Target, the small metal-binding protein from unclassified Deltaproteobacteria: MRKIFFLMTAFSLLILSAQPLWARCAPLIREGRELLGKTQASKADQDKAKGLLEEAQKNLDAGDHGSGVKNANAALDLLKKK

Starting nanobody, numbered sequentially along the chain: QVQLQESGGGLVQAGGSLRLSCAASGNTSRIRYYGWYRQAPGKEREFVAGIGKKKTHYADSVKGRFTISRDNAKNTVYLQMNSLKPEDTAVYYCAALLKGEVDAYWGQGTQVTVSS

Predicted starting complex, target first:
Amino acid sequence: MRKIFFLMTAFSLLILSAQPLWARCAPLIREGRELLGKTQASKADQDKAKGLLEEAQKNLDAGDHGSGVKNANAALDLLKKK
Amino acid sequence: QVQLQESGGGLVQAGGSLRLSCAASGNTSRIRYYGWYRQAPGKEREFVAGIGKKKTHYADSVKGRFTISRDNAKNTVYLQMNSLKPEDTAVYYCAALLKGEVDAYWGQGTQVTVSS
């Protein structure tokens, strides 16, 4: 049992990654925001991805999880390009 | 910021029922989603049930036995657990996701123990 590392750490991220369907959108947005901090993507792609993640957040807040997942995945694709 | 407090846990025989409550306080108007999660010793925390404004969602292992509901006037979410099995033994956690956020707030948990 890993009881000692539930603070604002990497283990907090692991707990969130086990989140269910209504939070399918939230984990993707979180992944995208984390990648913005360390991506090798171009500045242009980073700016586009940031915009897509902002839209995904609005979709999540409105309960439109389909659009949210679509926008978050599009952002991830830009941030993971090779 | 919000605080969540679970209650209603305890010891119950297999086949029995238990109702968990989660009272929310603080900036509760921004809560968009509540969830119940559980963690058995040596296992990862797993999703049990979730509720947004109207829609509910259940893990396959509890569908048909557990019911999530919310009372917005009391800022409280409930988990009715029927037909309990020893496999349902765990610490149950309430979680809330606020508008504009992607990281949930968590309660401290309540122990549910189902004896055979």

All structures and binding effects here are computed rather than measured, so they may be mistaken.

## Candidate 1: G100I

G100I, in the binder's CDR3, is expected to hurt binding. Neither version can be placed reliably on the target, so contacts offer no explanation. A branched side chain may restrict a loop that glycine leaves flexible. The starting nanobody remains the template, meaning the best design so far, on which each candidate is built.

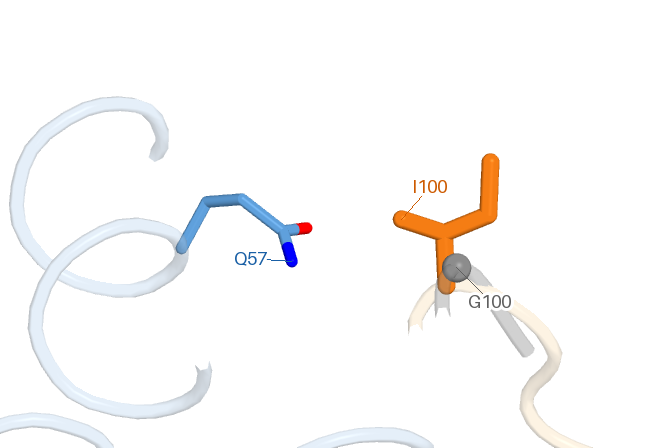
G100I near target Q57, with the old binder laid onto the new pose; close-ups show the old side chain in gray, the new one in orange and target residues in blue. These views use one predicted model apiece and draw its polar contacts as dashes; the text goes by what most predictions agree on, which may be fewer bonds.

## Candidate 2: L98A

Trimming a CDR3 leucine with L98A is expected to make little difference. The alanine has no consistent partner on the target, and the template's placement is too uncertain to say what the leucine does. The change is not kept.

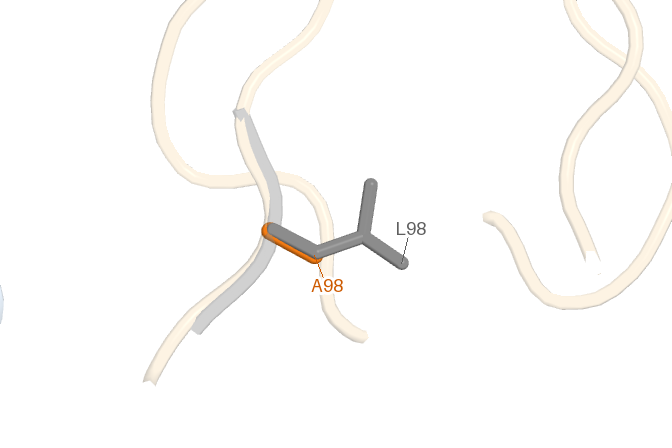
L98A, with the old binder laid onto the new pose and no target residue close enough to draw.

## Candidate 3: G35L and G100A

Together, G35L in CDR1 and G100A in CDR3 are expected to neither help nor hurt. Both put a nonpolar side chain where there was none, but the binding arrangement stays unresolved. The changes could each be neutral or could cancel out. The template keeps both glycines.

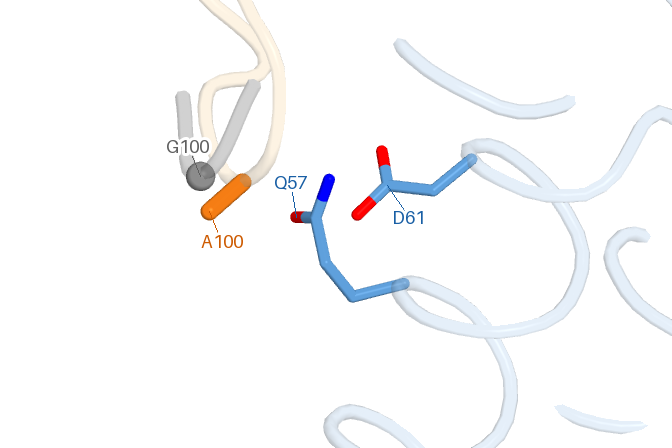
G100A near target Q57 and D61, with the old binder laid onto the new pose.

## Candidate 4: Y33S and G35T

The CDR1 pair Y33S and G35T is expected to hurt. One removes a large aromatic ring and the other adds a branched side chain nearby. With no dependable picture of the complex before or after, the loss cannot be traced to a contact or to either change alone. Both are dropped.

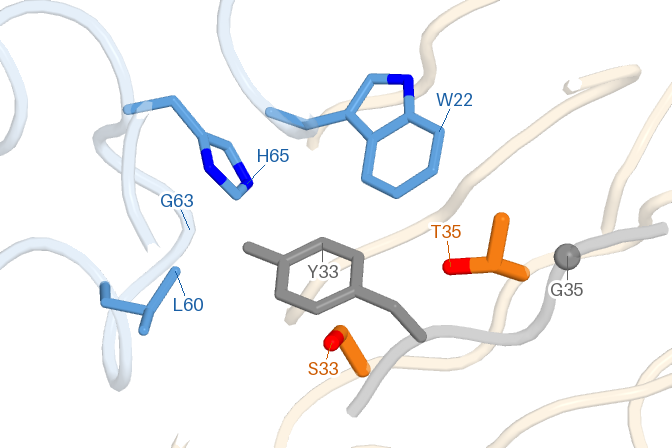
Y33S and G35T with target W22, L60, G63 and H65.

## Candidate 5: K55E and A59T

K55E and A59T, both in CDR2, are expected to help greatly, and this candidate becomes the template. Neither new residue holds a steady contact with the target, so direct interactions do not explain the gain. Reversing the charge at position 55 may improve the overall electrostatics, or threonine may influence the shape of CDR2, but their effects cannot be separated.

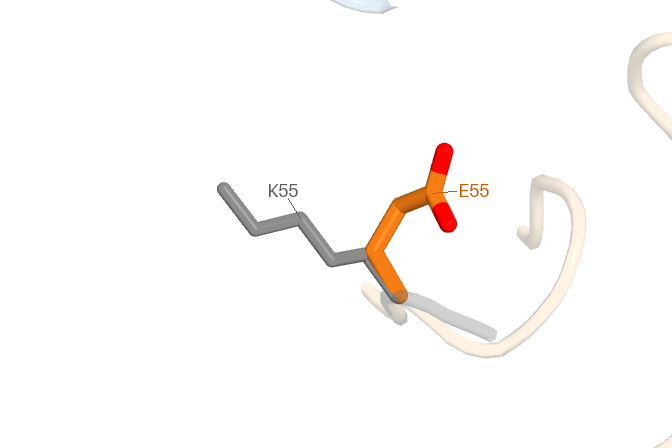
K55E, with the old binder laid onto the new pose and no target residue near enough to show.

## Candidate 6: R32W

R32W in CDR1 is expected to hurt badly. In the template, the arginine lies against target D61 and hydrogen-bonds to its backbone. With tryptophan, the binder no longer has a well-defined position. A flexible, positive side chain probably suits this acidic spot better than a rigid, bulky ring, and R32 stays.

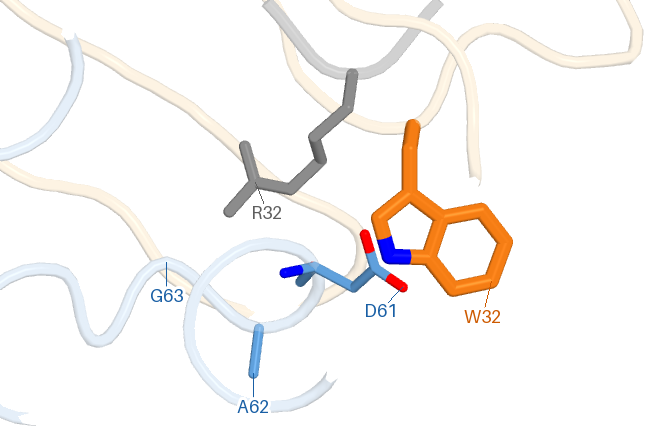
R32W beside target D61, A62 and G63.

## Candidate 7: H57N

The CDR2 change H57N is expected to help. Histidine rests against target P20 and W22, whereas asparagine hydrogen-bonds to the backbone of target Q19 and touches L21. Its small amide seems well suited to the exposed backbone of this target loop.

Nearby contacts adjust too. Binder Y33 and E55 now reach target L21, and binder Y37 reaches target P20, while binder F47 leaves target W22 and binder L97 leaves target L60. The gain may reflect this repacking as well as the new bond. N57 joins the template.

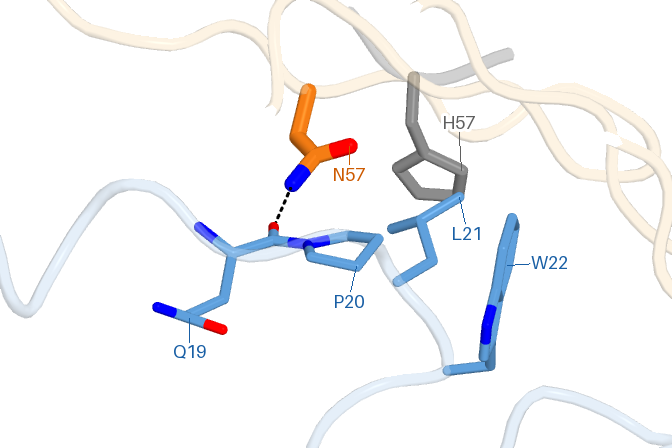
H57N with target Q19, P20, L21 and W22.

## Candidate 8: D103F

In CDR3, D103F is expected to hurt a great deal. The aspartate forms a salt bridge with R30 on a target helix. Phenylalanine still lies against that arginine but cannot pair with its charge, which suggests that the charge matters more here than added surface. The template keeps D103.

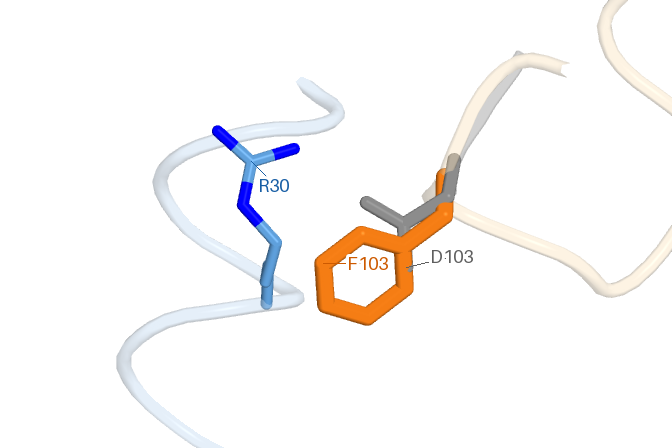
D103F beside target R30.

## Candidate 9: R32Y and G35P

Combining R32Y and G35P in CDR1 is expected to hurt severely, and neither is kept. In the template, binder R32 bonds to the backbone of target D61, and binder G35 just grazes target W22. The candidate has no reliable placement. Losing the arginine could be responsible, as could proline distorting the backbone at position 35.

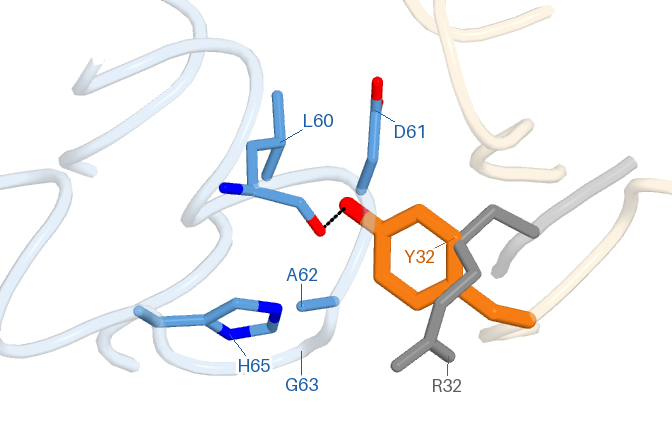
R32Y with target L60, D61, A62, G63 and H65.

## Candidate 10: G35M and E55G

G35M in CDR1 with E55G in CDR2 is expected to hurt. Methionine makes fuller contact with target W22 than glycine does, but position 55 loses its contact with target L21, and the binder shifts. Binder Y33 and K54 pick up target G63, and binder F47 returns to target W22. Meanwhile, binder R32 lets go of target D61 and binder Y33 of target L21. The new contacts apparently do not repay those lost, so the template stands.

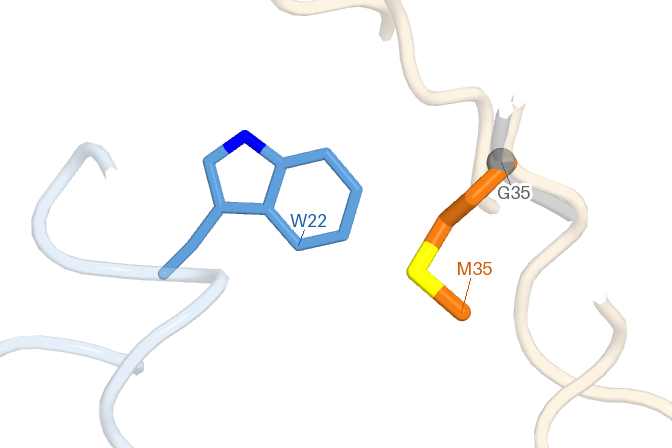
G35M beside target W22, with the old binder laid onto the new pose.

## Candidate 11: L97P

L97P in CDR3 is expected to hurt sharply. The leucine sits against target W22, a good match of an aliphatic side chain to an aromatic face. With proline, the binding arrangement becomes uncertain. Proline has less reach and also constrains the backbone, so it may both weaken that packing and misdirect the loop. L97 is retained.

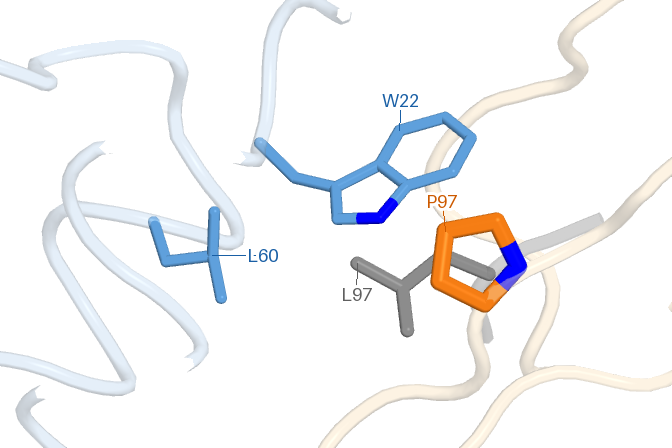
L97P near target W22 and L60, with the candidate laid onto the template's pose.

## Candidate 12: D103L

The CDR3 change D103L is expected to hurt heavily and is discarded. Leucine resembles aspartate in shape but cannot form the salt bridge to target R30, and no clear binding arrangement emerges. Taken with D103F, this points to a need for negative charge that hydrophobic side chains cannot meet.

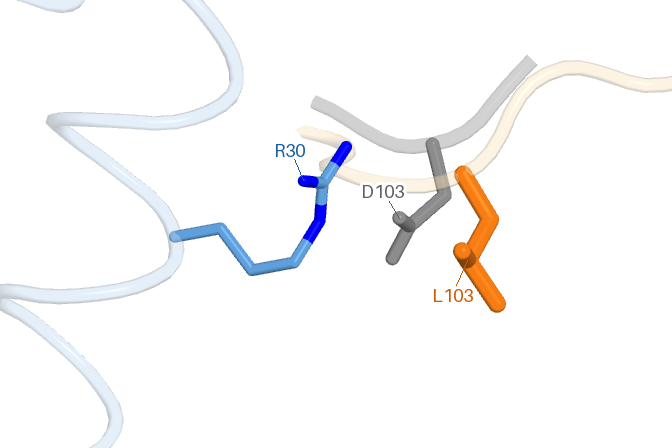
D103L near target R30, with the candidate laid onto the template's pose.

## Candidate 13: G35R and D103S

G35R in CDR1 and D103S in CDR3 are together expected to hurt greatly. Serine removes the charge that pairs with target R30, while arginine puts a long, charged side chain where glycine only brushes target W22. Either could account for the loss of a well-defined complex, so this does not show whether serine alone would be tolerated. The template is unchanged.

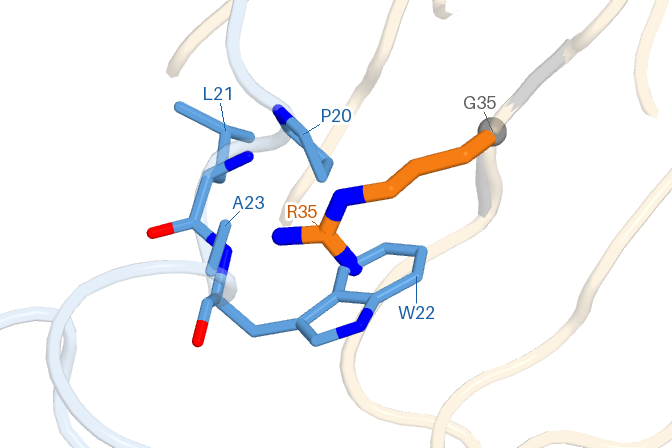
G35R near target P20, L21, W22 and A23, with the candidate laid onto the template's pose.

## Candidate 14: R32E and N57H

Pairing R32E in CDR1 with the CDR2 reversion N57H is expected to hurt badly. The candidate cannot be placed with confidence. Glutamate may be repelled by target D61, which the arginine contacts, and the reversion removes the amide that bonds to the backbone of target Q19. Candidate 7 already favors asparagine over histidine, so both changes may contribute. Neither is carried forward.

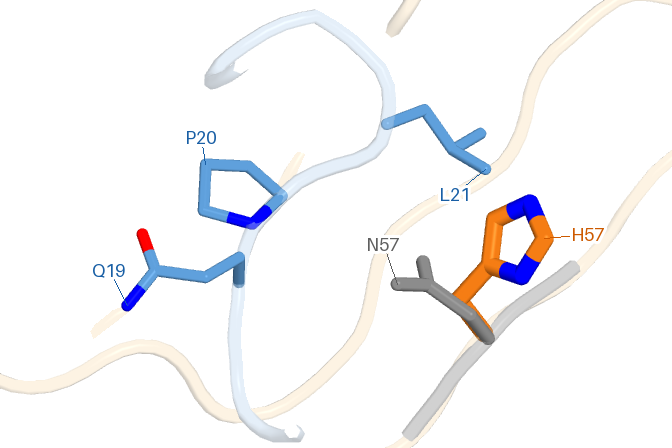
N57H near target Q19, P20 and L21, with the candidate laid onto the template's pose.

## Candidate 15: Y33D

Y33D in CDR1 is expected to hurt severely. The tyrosine nestles among target L21, W22, L60 and H65, and hydrogen-bonds to H65 and the backbone of L60. Aspartate reaches only target W22, which it touches and hydrogen-bonds to.

The binder shifts, with its E55 trading target L21 for a hydrogen bond to H65, and its F47 trading target Q19 for W22, among other rearrangements. A short, charged side chain probably cannot span two stretches of the target as the ring does. Y33 stays.

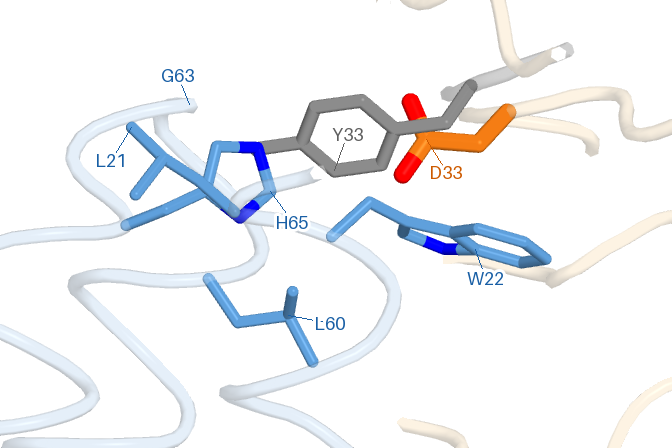
Y33D with target L21, W22, L60, G63 and H65.

## Candidate 16: R30S and A104L

The binder changes R30S in CDR1 and A104L in CDR3 are expected to help, and both enter the template. Alanine at 104 hardly reaches target W22, whereas leucine packs against it. Binder position 30 has no lasting target contact in either form. Better coverage of the tryptophan is a plausible cause, though neither change is tested alone. The gain comes even though binder R32 loses its hydrogen bond to target D61 and binder Y37 loses target P20.

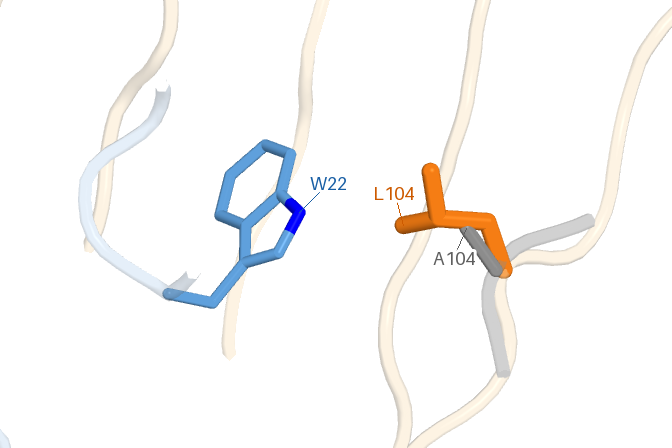
A104L beside target W22.

## Candidate 17: Y33M and Y58G

Y33M in CDR1 plus Y58G in CDR2 is expected to hurt a great deal, and both are dropped. Methionine still touches target W22, L60 and H65, but lacks tyrosine's hydrogen bonds and its contact with target L21. Glycine at 58 gives up a faint contact with target A18.

As the binder shifts, its R32 leaves target D61, its F47 moves from target A18 and Q19 to W22, and its L97 gains target L60. Nonpolar packing alone seems insufficient at position 33, although Y58G may share the blame.

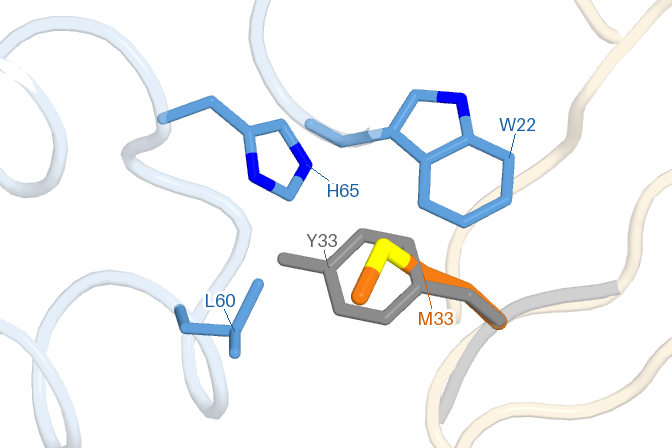
Y33M near target W22, L60 and H65, with the old binder laid onto the new pose.

## The resulting design

Candidate 16 is the best overall, carrying R30S, K55E, H57N, A59T and A104L. It is predicted to bind far better than the starting nanobody, with a confidently modelled interface.

Final sequence: QVQLQESGGGLVQAGGSLRLSCAASGNTSSIRYYGWYRQAPGKEREFVAGIGKKETNYTDSVKGRFTISRDNAKNTVYLQMNSLKPEDTAVYYCAALLKGEVDLYWGQGTQVTVSS

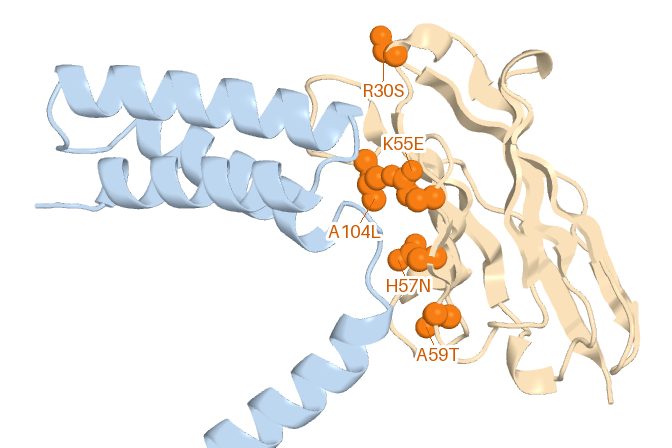
The whole final complex, with the target in pale blue, the binder in pale orange and side chains that differ from the start as orange spheres.

## What this target wants from a binder

The predictions favor aromatic and aliphatic side chains around target W22, supplied by binder Y33, Y37, L97 and L104. Tyrosine at 33 appears especially valuable because it combines broad packing with hydrogen bonds to target L60 and H65. Just before W22, target residues 18 to 21 are met by binder F47, E55 and N57, with a small amide preferred over histidine at 57. The favored design also retains S30 and T59, which make no steady contact and whose individual value is unknown.

Around this core, the predictions favor complementary charges: aspartate at binder 103 for target R30, and arginine at binder 32 beside target D61. CDR3 extends the interface, with K99 against target D61 and the nonpolar V102 against target A26, I29 and R30. The backbones of binder G100, E101 and V102 hydrogen-bond to target D61, Q57 and R30 respectively, so the loop's shape is likely worth preserving.

The predictions argue against hydrophobic replacements for binder D103, aromatic or acidic replacements for R32, loss of the Y33 ring, and proline at 97. Glycine remains the safest choice at binder 35, since no candidate with a larger residue there is expected to help, although each also carries a second change.